Biochemist: The target is a DNA-binding helix-turn-helix protein from Peptostreptococcaceae, possibly just one domain of it.

Target sequence: MLGERIRNFRKNKSITLQQLSDETGLSIGYISQIERNLVDPSLSSLRKISKSLDIPTYLLMETEKYSDDLTTKSGDVIMMKQPNSTVEYHLLTPMPNETFIPKSLAIKFFLDPKSCDGDFPVIHESEEIVMLEKGEVIIHLPDEDIKLSVGDTTIIKSNIPHIIENLTDDIAIGLSIFTPAIWKFPFSK

Starting minibinder sequence: DEYILRVAFSRDGNGDIKYVFVFRYRRDGDVLRLVSITMYPVDDLDLPPDVTDDDLERFVRRFLRR

Predicted complex (target, then binder):
């Protein structure tokens, strides 16, 4: 329920009712009533609460537990693509929630023929395991190029610049597993 | 805290955008250092009801500067 969700997020961040009251301008009594499901907050109050907790408002408004499931069904995969990009990503691991924050992020990438996964090499803190399922790719590293064919797996160490290229006429499909996950949680400013 | 922002979208089965993902990078020469990925439900962005796909990226970039 909504009140329980607010209380759980507040306590998980070690925020007191007084602190939440100070930041939102809502009284301690009102917040306490909301957390106990004794009063329904206005949308304005709910947005103030979510901003103070540094979480997206939708995490408070969901009526179903949709990230308690540890299994991502193929029909429920969140797809992510930049406009005009030659790469699409499918998110395979569950999104973080109030009760579980995965330590790893797994994605499936779909890299168009004759393209790269970005305009510039990228660095990230996470180690990245790459396994190729279809086609072939070349991973460009500072000191070497790594060619992956179907079934090949490699690991890109932390903070090593890399860019993944598909030089073929066919789509390349693979998996990337990031450890630690690259999500910044809680979400929002 | 100057970032290079890249915006990605998730669409539902009807083609409607449901989520916006913001990749924040810092440039280091010809390399981009990924700092964070943040997800926003599209409803939290206070978008005008008639915003187009081309306008959405621009609108999201303005939202993120607030």
């Amino acid at each position: 329920m909504l009140g329980e969700r607010i209380r759980n997020f507040r306590k998980n961040k070690s925020i007191t009712l007084q602190q939440l009251s100070d930041e939102t301008g809502l009284s301690i009594g009102y917040i306490s009533q909301i957390e106990r499901n004794l009063v329904d907050p206005s949308l304005s109050s709910l947005r103030k609460i979510s901003k103070s907790l540094d979480i997206p408002t939708y995490l408070l408004m969901e009526t179903e537990k949709y990230s308690d499931d540890l299994t991502t069904k193929s029909g429920d995969v969140i797809m992510m693509k930049q406009p005009n990009s030659t790469v699409e990503y499918h998110l395979l691991t569950p999104m973080p929630n109030e009760t579980f924050i995965p330590k790893s992020l797994a994605i499936k990438f779909f890299l168009d023929p004759k393209s790269c996964d970005g305009d510039f090499p990228v660095i990230h803190e996470s180690e990245e395991i790459v396994m190729l399922e279809k086609g072939e790719v070349i991973i460009h590293l500072p000191d070497e190029d790594i060619k992956l064919s179907v079934g090949d797996t490699t690991i890109i160490k932390s903070n090593i610049p890399h860019i993944i290229e598909n030089l073929t006429d066919d789509i390349a499909i693979g998996l990337s597993i990031f450890t630690p996950a690259i999500w910044k949680f809680p979400f929002s400013k | 805290d100057e970032y290079i922002l890249r915006v990605a979208f998730s669409r539902d089965g009807n083609g409607d955008i449901k989520y916006v993902f913001v990749f924040r990078y810092r440039r280091d020469g010809d390399v981009l250092r990924l700092v964070s990925i943040t997800m926003y439900p599209v409803d939290d962005l206070d978008l005008p009801p008639d915003v187009t796909d081309d306008d959405l990226e621009r609108f999201v970039r303005r939202f993120l500067r607030r």

Structural biologist: All the structures and binding effects we discuss are computed predictions, not measurements.

Biochemist: What does R6->E + V7->Q + L64->Q do to the binder?

Structural biologist: It ranks worse than the start. R6 and V7, in the first strand, originally graze target Q82, while the backbone of L64, in the helix, hydrogen-bonds to target K189. The variant has no reliable placement, so no single edit can be blamed.

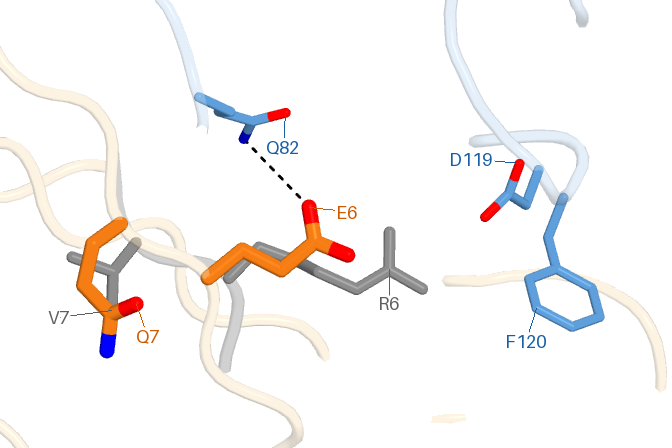
R6->E and V7->Q near target Q82, D119 and F120, with old side chains gray, new ones orange and target residues blue. These views use one predicted model apiece and draw its polar contacts as dashes; a bond that most other predictions lack is treated as absent in the text.

Biochemist: And V7->S + S36->V + L64->D?

Structural biologist: Predicted binding is essentially unchanged. Position 7 still brushes target Q82 and P83, and position 36 still rests against target K184. The bond from position 64 disappears, suggesting it is dispensable.

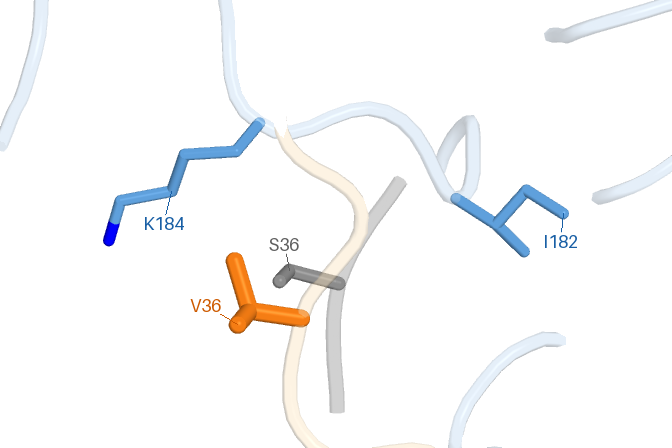
S36->V beside target I182 and K184.

Biochemist: What about S10->G alone?

Structural biologist: Predicted affinity increases greatly, making this the best design so far. Serine hydrogen-bonds to the backbone of target M79, whereas glycine only skims target I78, M79 and M80. Binder R11 now pairs backbones with target M79, and binder Y19 and F21 gain contacts with target I78 and M95, respectively. Removing the side chain may let the strands settle together, though that pairing also appears in the previous design without benefit.

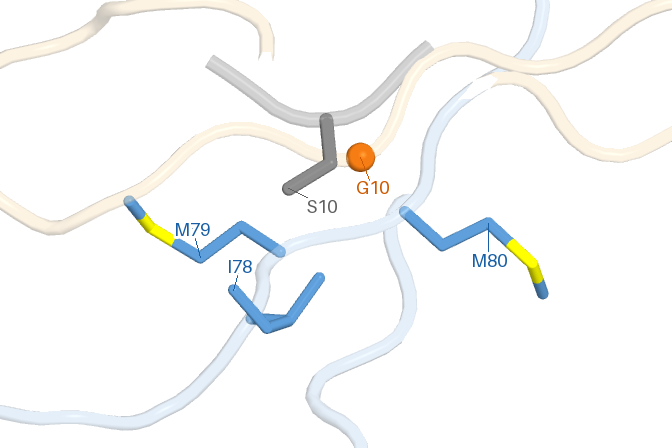
S10->G beside target I78, M79 and M80.

Biochemist: Building on that, G10->W + L32->M + S36->W?

Structural biologist: Predicted binding is much weaker, with no dependable pose. Beforehand, third-strand L32 lies against target F120 and S36 against target K184. Tryptophan could crowd the space glycine leaves at position 10, but the other edits may contribute.

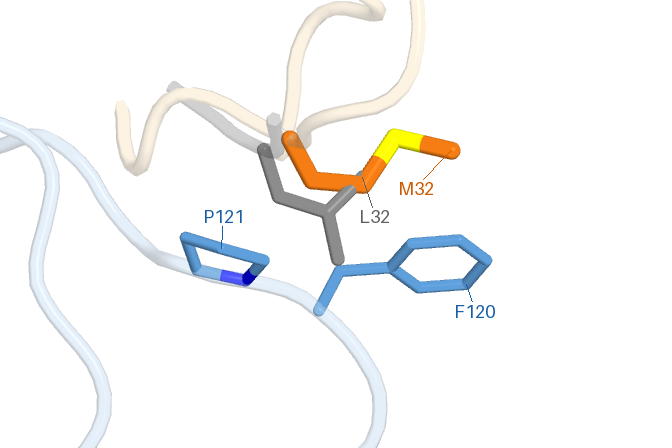
L32->M near target F120 and P121, with the variant laid onto the earlier pose.

Biochemist: How does F23->T + R27->F + D46->K fare?

Structural biologist: It ranks about level with the best design so far. In the second strand, threonine gives up F23's contact with target M80, while F27 packs against target F120, which arginine only grazes. These hydrophobic changes might offset each other. Loop position 46 has no stable target contact either way.

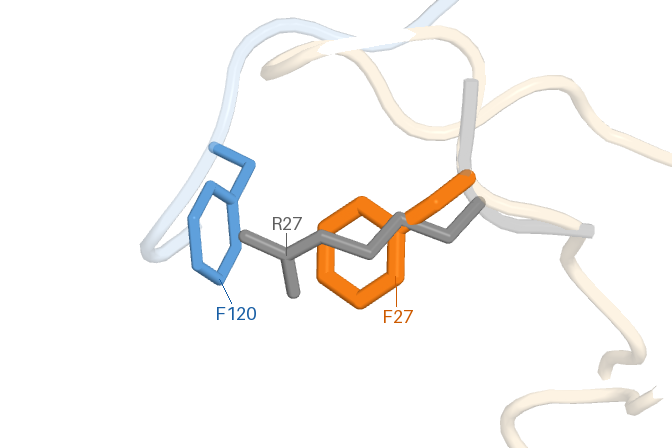
R27->F beside target F120.

Biochemist: And G10->Y + R11->Y + R27->M?

Structural biologist: Predicted affinity decreases sharply. The binder cannot be placed with confidence, so the fate of its backbone pairing with target M79 is unknown. Both designs with an aromatic at position 10 fare badly, which suggests limited room, although neither isolates that edit.

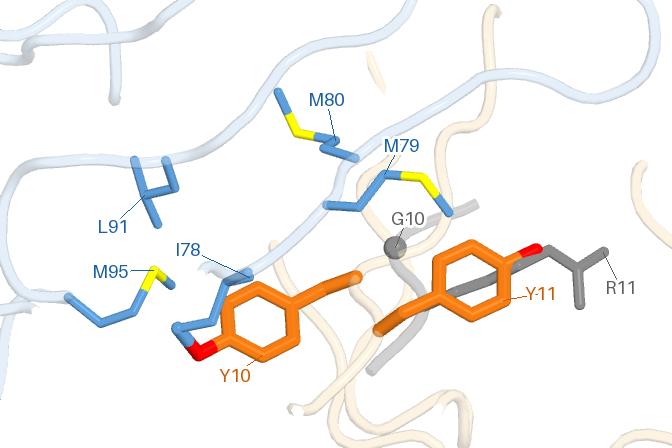
G10->Y and R11->Y near target I78, M79, M80, L91 and M95.

Biochemist: What happens with L32->V + L34->M + I37->L?

Structural biologist: Predicted binding holds steady. These third-strand positions keep their backbone bonds to target P121, I123 and K184. V32 adds a contact with target V122, M34 loses one with target H124, and L37 still meets target I182 and W183. Backbone pairing probably makes such hydrophobic swaps easy to accommodate.

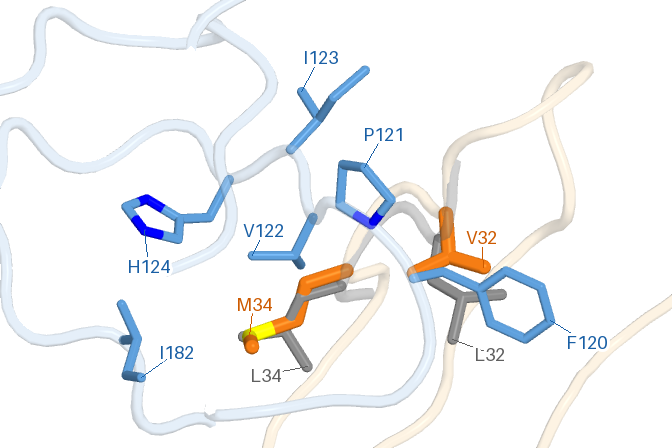
L32->V and L34->M along target F120 to H124 and I182.

Biochemist: What about D44->E, in the loop after that strand?

Structural biologist: The ranking hardly moves. Aspartate sits against target Y58, while the longer glutamate, with the same charge, only brushes target Y58, P186 and F187.

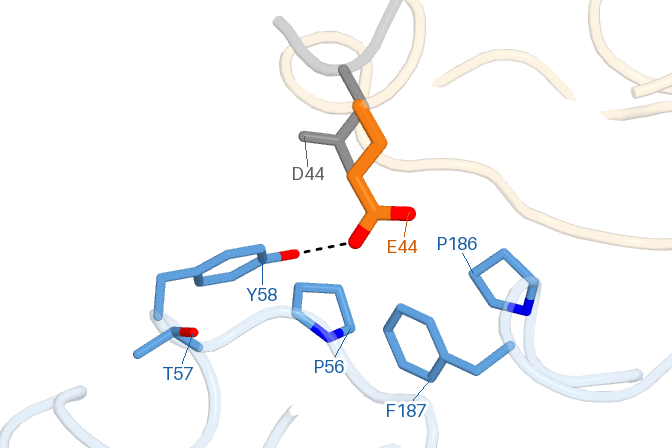
D44->E near target P56, T57, Y58, P186 and F187.

Biochemist: And Y25->F + L34->F + I37->T?

Structural biologist: Predicted affinity stays about the same. Position 25 loosens its contact with target V122, and F34 preserves leucine's contacts. T37 keeps target W183 but loses the contact with target I182 and the backbone bond to target K184. None of these is carried forward.

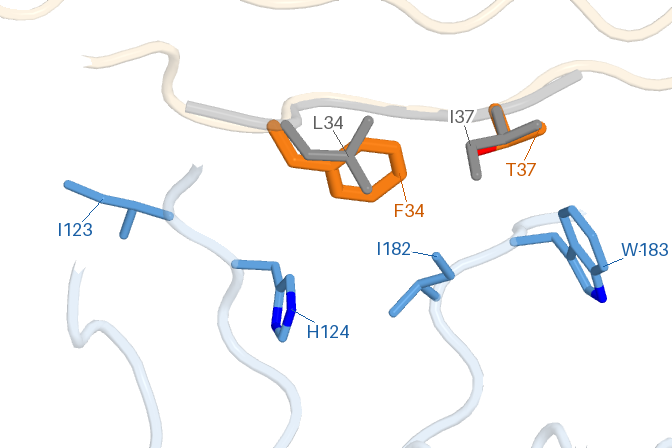
L34->F and I37->T near target I123, H124, I182 and W183.

Biochemist: What comes of M39->I + P41->H + D44->Q?

Structural biologist: Predicted binding is improved, and this becomes the best design so far. M39, late in the third strand, contacts target Y58 and M95, whereas I39 nestles against target M95, P96 and W183. Positions 41 and 44 let go of target Y58. Branched isoleucine may suit that hydrophobic patch, but the three edits share the credit.

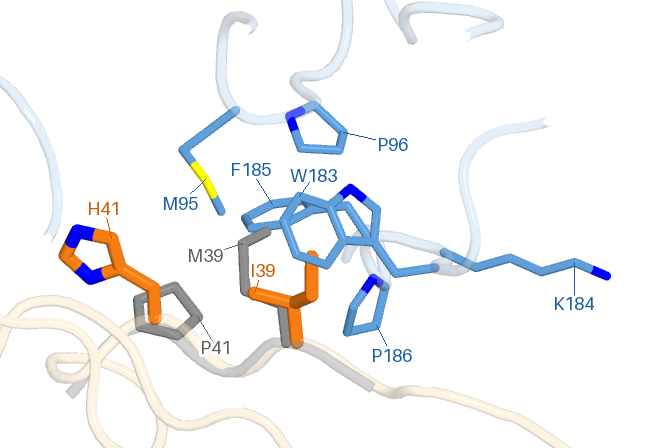
M39->I and P41->H near target M95, P96 and W183 to P186, with the old binder laid onto the new pose.

Biochemist: From there, Y3->P + V7->I + F63->I?

Structural biologist: Predicted binding is stronger, so all three join the best design so far. Position 3, in a loop, makes no lasting target contact, position 7 still skims target Q82 and P83, and I63, in the helix, now just reaches target L43. Elsewhere, binder Y25 gains contact with target V122, and binder R24 approaches target R47 despite their like charges. These contacts don't clearly explain the gain.

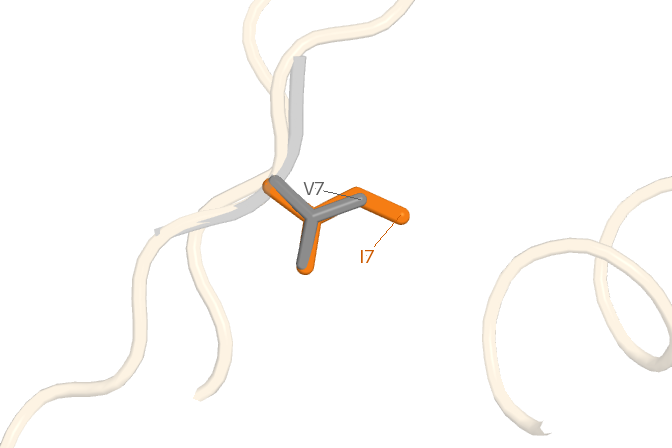
V7->I, with the old binder laid onto the new pose and no target residue close enough to draw.

Biochemist: How about F9->Q + R11->H + R27->W?

Structural biologist: That design ranks worse. Positions 9 and 11 keep their backbone bonds to target K81 and M79, and W27 meets target F120 as arginine does. Glutamine, however, loses the packing of F9's ring against target P83.

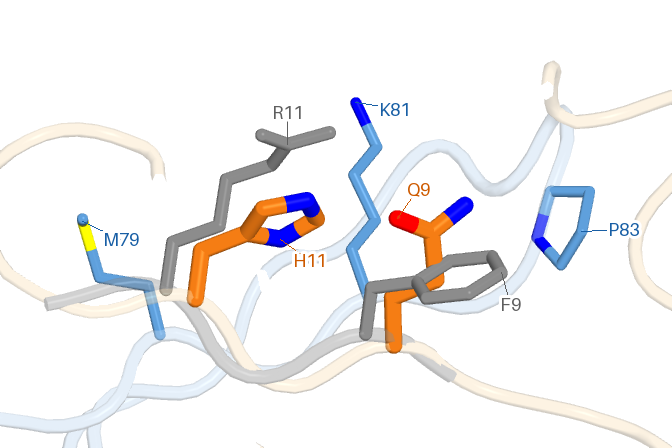
F9->Q and R11->H beside target M79, K81 and P83.

Biochemist: And F9->Q by itself?

Structural biologist: Predicted binding is reduced, so this edit alone is enough to cost something. Again the backbone bond to target K81 survives while the contact with target P83 goes. Aromatic rings stack well on proline, and a polar amide is probably a poor substitute.

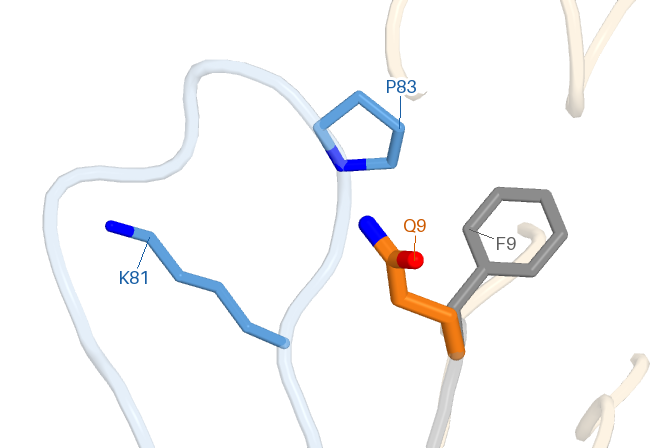
F9->Q beside target K81 and P83.

Biochemist: What does I37->T do alone?

Structural biologist: Predicted affinity is little changed. Isoleucine packs against target I182 and W183. Threonine keeps W183, adds target F185 and hydrogen-bonds to the backbone of target I182, perhaps compensating for its smaller hydrophobic surface.

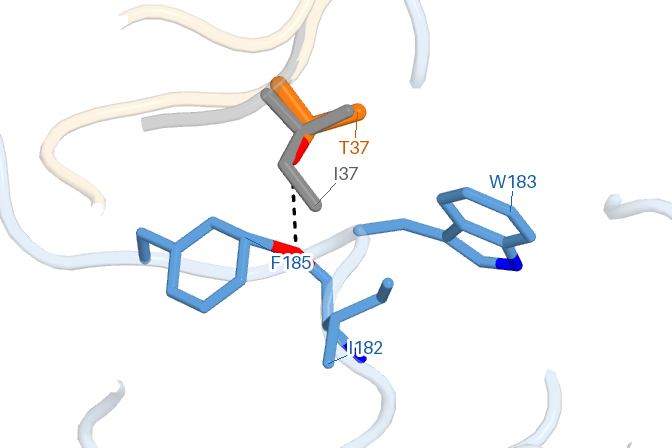
I37->T near target I182, W183 and F185.

Biochemist: And L34->F alone?

Structural biologist: It ranks much the same as the best design so far. Like leucine, phenylalanine pairs backbones with target I123 and lies against target H124, so the larger ring seems to fit without adding anything.

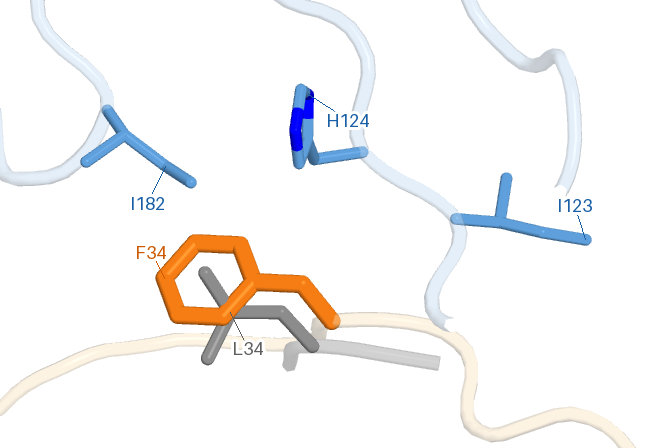
L34->F near target I123, H124 and I182.

Biochemist: Which design is best overall?

Structural biologist: The one carrying Y3->P + V7->I + S10->G + M39->I + P41->H + D44->Q + F63->I. Its predicted binding is far stronger than the start's, and its interface is modelled with confidence.

Final sequence: DEPILRIAFGRDGNGDIKYVFVFRYRRDGDVLRLVSITIYHVDQLDLPPDVTDDDLERFVRRILRR

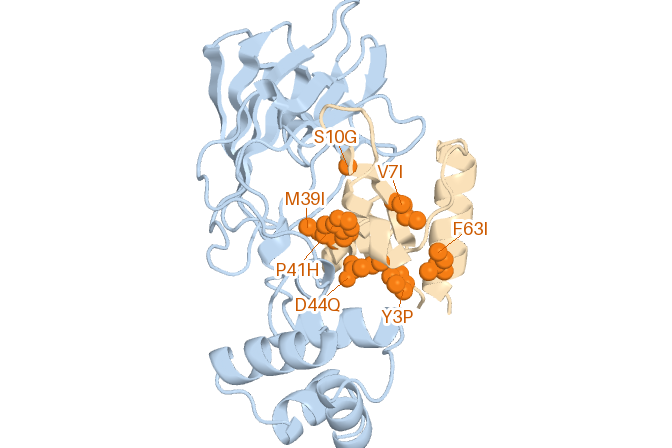
The final complex, with the target pale blue, the binder pale orange and side chains that differ from the start as orange spheres.

Biochemist: So what does this target want from a binder?

Structural biologist: The predictions favor backbone pairing at two sites: binder positions 9 and 11 with target K81 and M79, and binder positions 32 and 34 with target P121 and I123. At the first, they prefer glycine at 10 and phenylalanine at 9, against target P83. The second tolerates several hydrophobic side chains.

The best design also uses binder Y19, F21 and I39 to cover a largely hydrophobic surface formed by target Y58, I78, M80, L91, M95 and W183. Those aromatics are never varied, and I39 arrives with other edits, so their individual importance is inferred. Binder position 37, against target W183, accepts isoleucine, leucine or threonine.

The predictions argue against trading binder F9 for a polar residue like glutamine and, less conclusively, against bulky aromatics at position 10.